Exploring side chains on a nanobody against a DUF2293 protein

The target is a DUF2293 domain-containing protein from Lentisphaerota, possibly just one domain of it.

Target sequence: MTMKKPAATPETIAVIDRENGLWYQGKTVTPPAGWKFLPSGDAALTRRVKLAGPHWVVNTFYRNKLSAIGLWAPADIIAAEKTRRKQELASPEYQKRLAASRRQRDKKQARYADEFRAAVLAFLDFAPKWSAVAERLADAVTEHAVPVGSGTVARTERISIEERAEAAVIAWMRHQTSNYDKMSVAHISGERRRVRHEINLESRFVLKEYRRGWDVDQRSCPLAKALRRFDREKDRQSD

Starting nanobody, numbered sequentially along its chain: QVQLQESGGGLVQPGGSLRLSCAASGTSSLSNSVGWYRQAPGKERELVASIFRFLGINYAESVEGRFTISRDNVKNTLYLQMNSLKPEDTAMYYCRDLRSDSWGQGTQVTVSS

Every structure and outcome here is a computed prediction, unconfirmed by experiment.

1. Q: After swapping the binder's Leu98 to Met, in CDR3, does predicted binding go down?
A: No, it rises sharply, and this becomes the working design. Both side chains rest against the target's Phe205, while binder Leu55 gains a contact with target Ser178. Flexible methionine may fit the aromatic ring better, though the contacts hardly explain so large a gain.

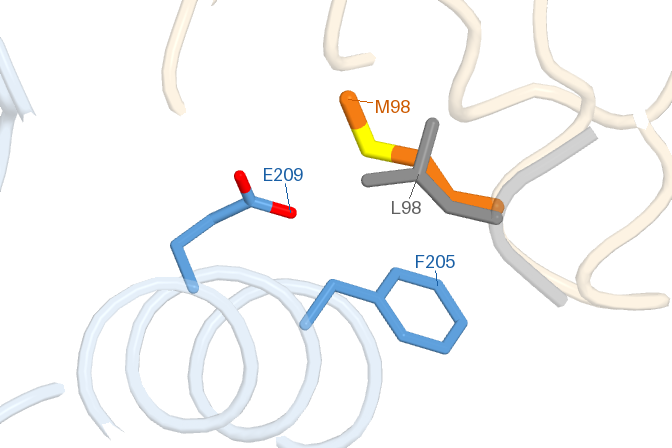
Leu98 to Met near target Phe205 and Glu209, with the old side chain in gray, the new in orange and target residues in blue. Throughout, dashed lines are the polar contacts of just the one model drawn; some don't hold up in repeat predictions, and the text doesn't count them.

2. Q: Does Phe54 to Trp, in CDR2, make the modelled association less stable?
A: Yes, so Phe54 stays. Either ring nestles among the target's Met183, Val195, Glu198, Ile199 and Glu202, and tryptophan adds a hydrogen bond to Glu198. This partly hydrophobic site may simply match the shape of phenylalanine better.

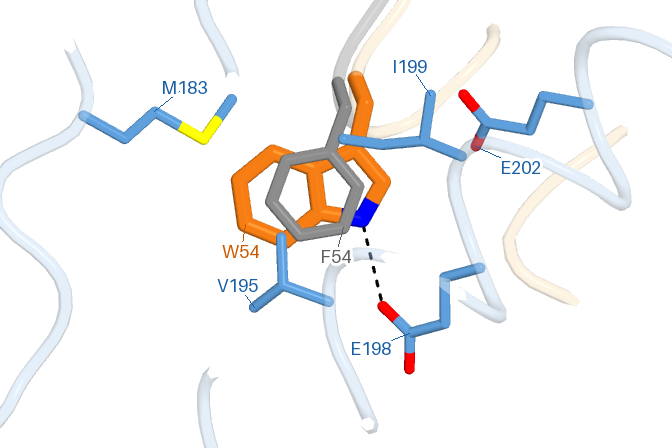
Phe54 to Trp among target Met183, Val195, Glu198, Ile199 and Glu202.

3. Q: Should we worry about Ser33 to Ala, in CDR1?
A: Yes, binding is predicted to worsen, and we keep serine. Alanine lacks the hydroxyl but still touches target Phe205, so the contacts leave the loss unexplained.

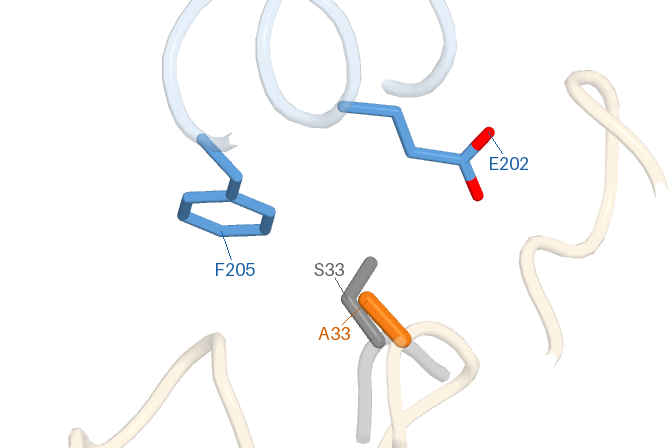
Ser33 to Ala beside target Glu202 and Phe205.

4. Q: Does Asp101 to Val, in CDR3, improve binding, or is it a liability?
A: It is predicted to be a severe liability and is dropped. Aspartate forms salt bridges with the target's Lys208 and Arg212. Valine cannot pair with those positive charges, which may be why no reliable complex emerges.

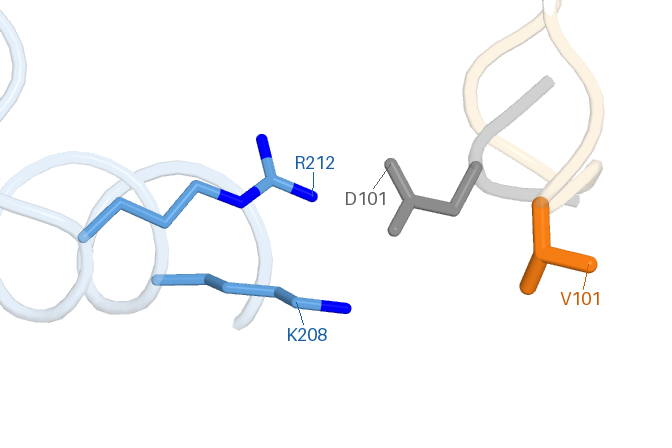
Asp101 to Val near target Lys208 and Arg212.

5. Q: What does Asp101 to Asn do to binding?
A: It greatly weakens predicted binding, so Asp101 remains. Asparagine has nearly the same shape but no charge, and holds no lasting contact with the target. Together with valine, this suggests that the negative charge is what matters.

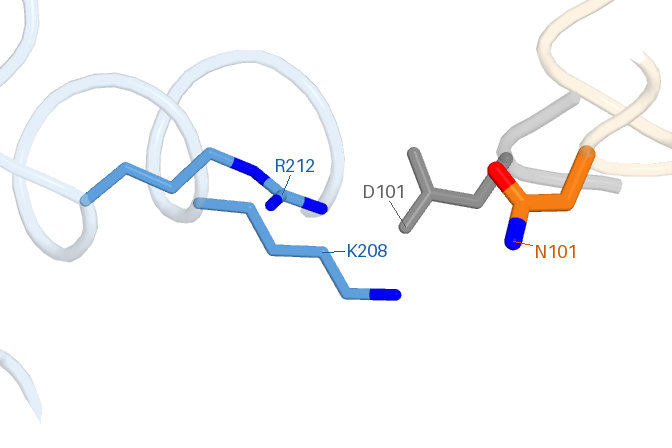
Asp101 to Asn near target Lys208 and Arg212.

6. Q: How does Arg96 to Tyr, in CDR3, affect affinity?
A: Predicted affinity decreases, and Arg96 is retained. Arginine makes a salt bridge with target Glu209, despite lying near the positive Lys208 and Arg212. Tyrosine leans on target Phe205 instead, which apparently does not repay the lost charge pair.

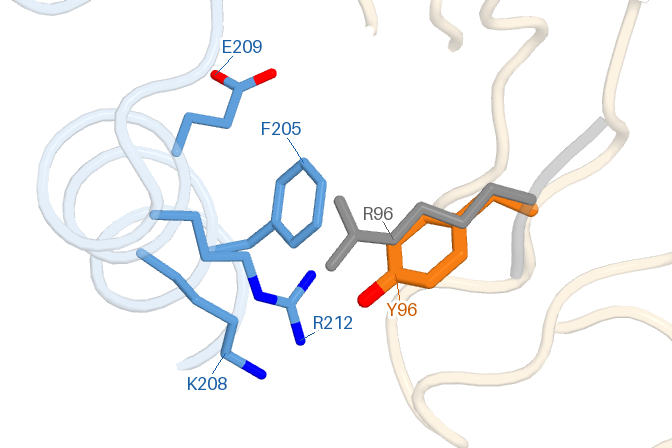
Arg96 to Tyr with target Phe205, Lys208, Glu209 and Arg212.

7. Q: After Leu55 to Ile, in CDR2, does predicted binding go down?
A: No, it goes up, and Ile55 joins the working design. Isoleucine no longer reaches target Ser178, but keeps leucine's contacts with Thr177, Glu202 and Pro222 and the backbone hydrogen bond to Glu202. No added contact explains the gain; branching nearer the backbone may give a snugger fit.

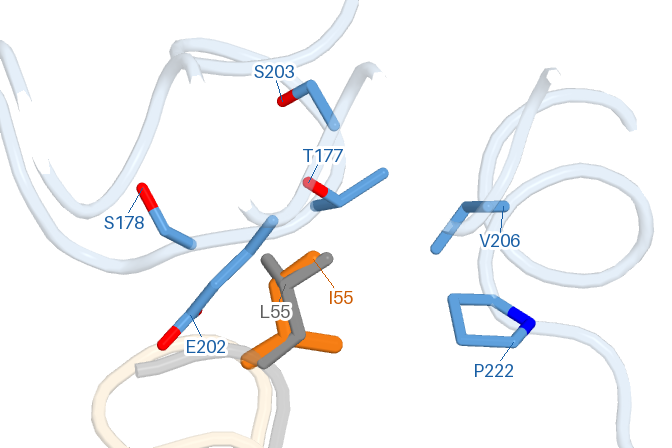
Leu55 to Ile among target Thr177, Ser178, Glu202, Ser203, Val206 and Pro222.

8. Q: Does Ile55 to Tyr make the modelled association less stable?
A: Yes, far less, so Ile55 stays. The binder can no longer be placed with confidence. The space by target Thr177, Glu202 and Pro222 accepts leucine or isoleucine but is probably too tight for a long, polar-tipped ring.

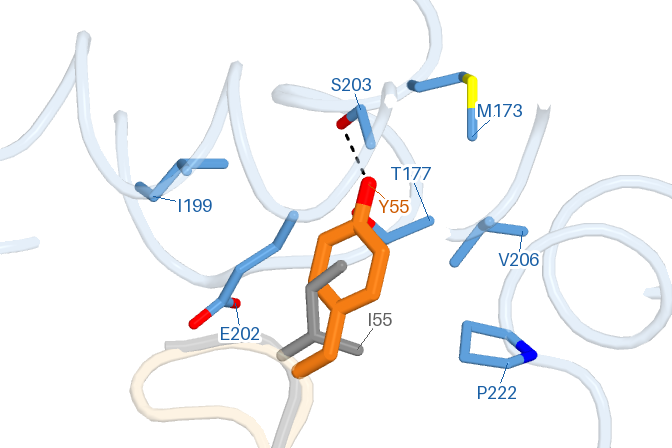
Ile55 to Tyr near target Thr177, Ile199, Glu202, Val206 and Pro222.

9. Q: Should we worry about Phe52 to Lys, in CDR2?
A: No, predicted binding is about level, and the working design keeps Phe52. The ring lies against target Glu202, Phe205 and Val206, whereas lysine touches only Glu202. New binder framework contacts with target Trp214 or Asp215, or attraction to the acidic surface, might offset the lost packing.

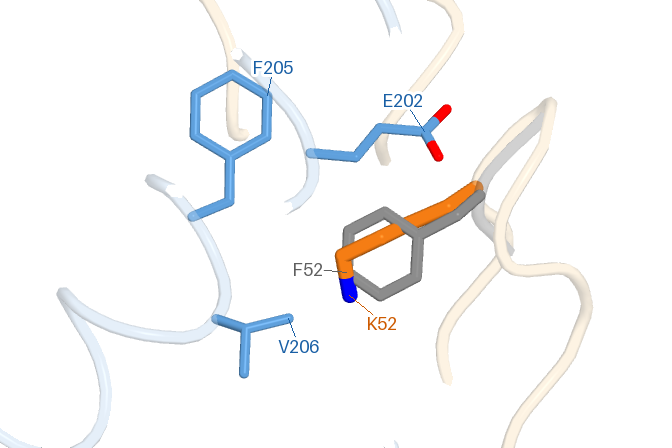
Phe52 to Lys beside target Glu202, Phe205 and Val206.

10. Q: With Ile55 now in place, does Ser33 to Ala improve binding, or is it a liability?
A: It is again a predicted liability and is discarded. The contact with target Phe205 survives, while the salt bridge to target Glu198 passes from binder Arg99 to Arg53. Serine may help position the neighbouring loops, though its own contacts show no clear cause.

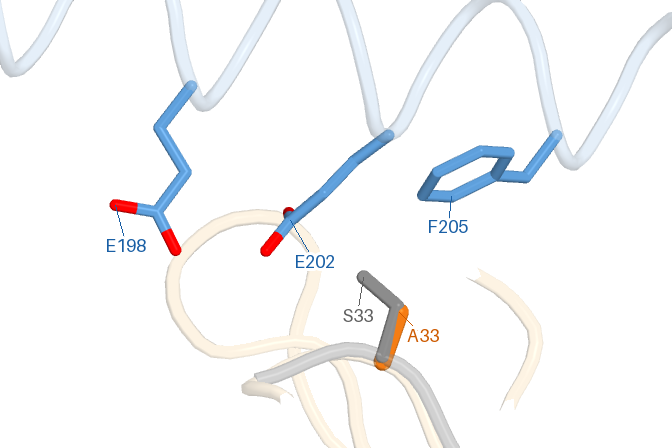
Ser33 to Ala with target Glu198, Glu202 and Phe205.

11. Q: What does Asn58 to Tyr, in CDR2, do to binding?
A: It weakens predicted binding drastically, so Asn58 stays. Asparagine touches target Pro222 and hydrogen-bonds to Lys225. Tyrosine instead lies along the target loop at Asp217, Ser220 and Cys221, bonding to the Asp217 backbone. Binder Asp101 also loses its salt bridge to target Lys208, suggesting that the bulkier ring disturbs the wider fit.

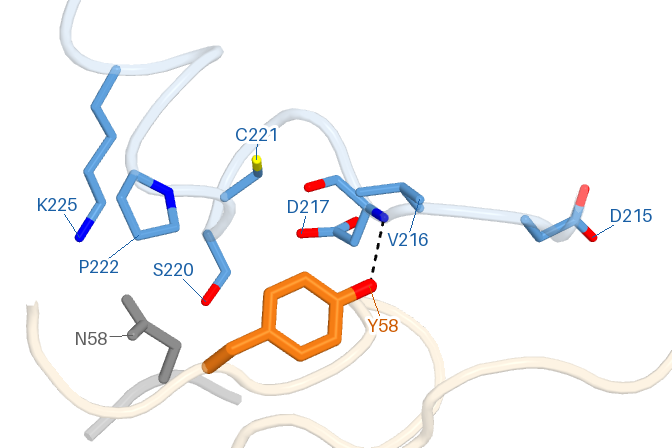
Asn58 to Tyr beside target Asp217, Ser220, Cys221, Pro222 and Lys225.

12. Q: How does Phe54 to Leu affect affinity?
A: Predicted affinity falls steeply, and Phe54 is retained. No dependable binding arrangement is found. Leucine presumably underfills the site around target Met183, Val195 and Ile199. Since the larger tryptophan also loses ground, both size and shape seem to count.

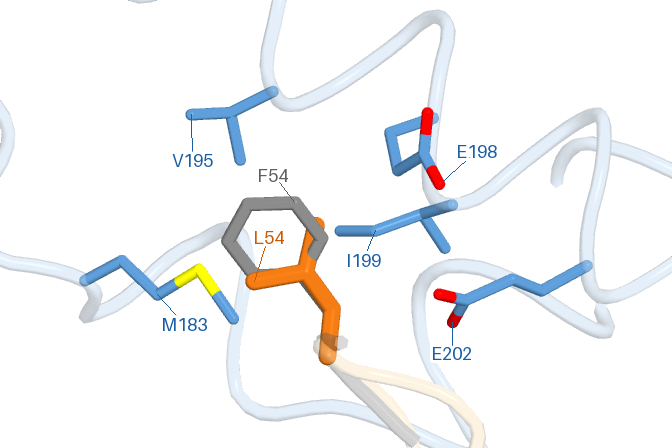
Phe54 to Leu among target Met183, Val195, Glu198, Ile199 and Glu202.

13. Q: After Tyr59 to Lys, in CDR2, does predicted binding go down?
A: No, it improves, and Lys59 enters the working design. The binder shifts, trading a backbone hydrogen bond with target Ser220 for one between the Lys59 and target Asp217 backbones. Binder Arg45 and Leu47 engage target Trp214, and Ser50 replaces Tyr37 in bonding to target Glu209. The gain probably comes from this repositioning, as lysine makes no salt bridge.

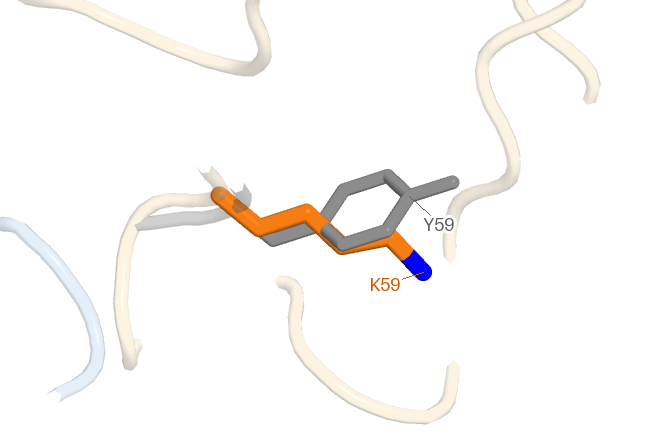
Tyr59 to Lys, with the old binder laid onto the new pose and no target residue close enough to draw.

14. Q: Does Asn32 to Met, in CDR1, make the modelled association less stable?
A: Yes, so we keep Asn32. Its amide donates a hydrogen bond to target Glu198, which methionine only grazes. That acidic group likely prefers a polar partner.

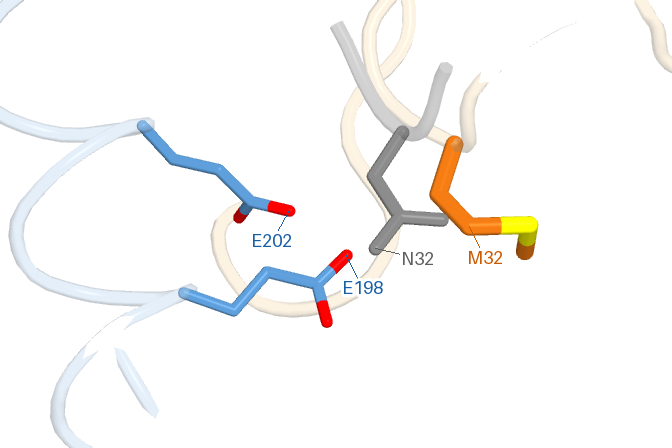
Asn32 to Met near target Glu198 and Glu202.

15. Q: Should we worry about Met98 to Tyr?
A: Yes, binding is predicted to worsen, and Met98 stays. Tyrosine still meets target Phe205 and adds a hydrogen bond to Glu209, as does binder Tyr37, but Ser50 and Asn58 lose theirs. The rigid ring may unsettle a polar network that methionine leaves intact.

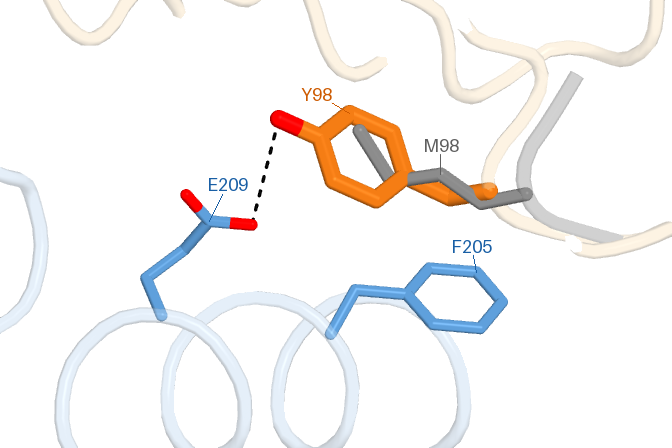
Met98 to Tyr beside target Phe205 and Glu209.

16. Q: Does Ser50 to Ile, in CDR2, improve binding, or is it a liability?
A: It is a predicted liability, so Ser50 remains. Serine hydrogen-bonds to target Glu209, whereas isoleucine merely presses against it, and binder Asn58 loses its bond there too. A greasy side chain probably suits this charged spot poorly, even with binder Tyr37 supplying a replacement bond.

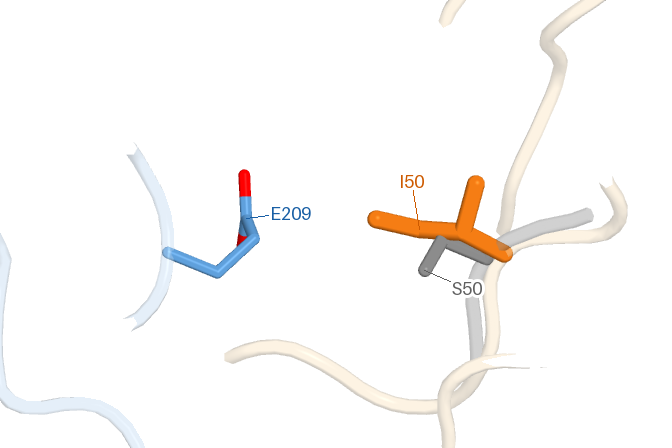
Ser50 to Ile beside target Glu209.

The best design overall carries Leu98 to Met, Leu55 to Ile and Tyr59 to Lys. It is predicted to bind far better than the start, with a confidently modelled interface.

Final sequence: QVQLQESGGGLVQPGGSLRLSCAASGTSSLSNSVGWYRQAPGKERELVASIFRFIGINKAESVEGRFTISRDNVKNTLYLQMNSLKPEDTAMYYCRDMRSDSWGQGTQVTVSS

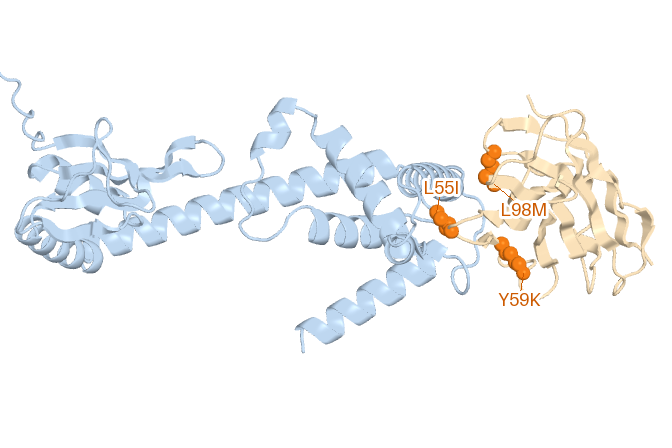
The final complex, with the target in pale blue, the binder in pale orange and the changed side chains as orange spheres.

What does this target want? The predictions favor shape-matched hydrophobic side chains against its helices: binder Phe54 by target Met183, Val195 and Ile199, Ile55 by Glu202, Val206 and Pro222, and flexible Met98 on Phe205. Binder position 52 seems more forgiving.

Around these, they favor compact hydrogen-bonding residues, with binder Asn32 facing target Glu198, and Ser50 and Asn58 facing Glu209. They also prefer Ser33, and Lys59 with the shifted fit against the target's Trp214 to Asp217 loop. Binder Arg96 and Asp101 appear worth keeping charged, although both were tested before that shift and their salt bridges are absent from the final model.

The predictions discourage resizing Phe54, putting tyrosine at binder positions 55, 58, 96 or 98, and replacing the polar partners of the target's glutamates with hydrophobic side chains.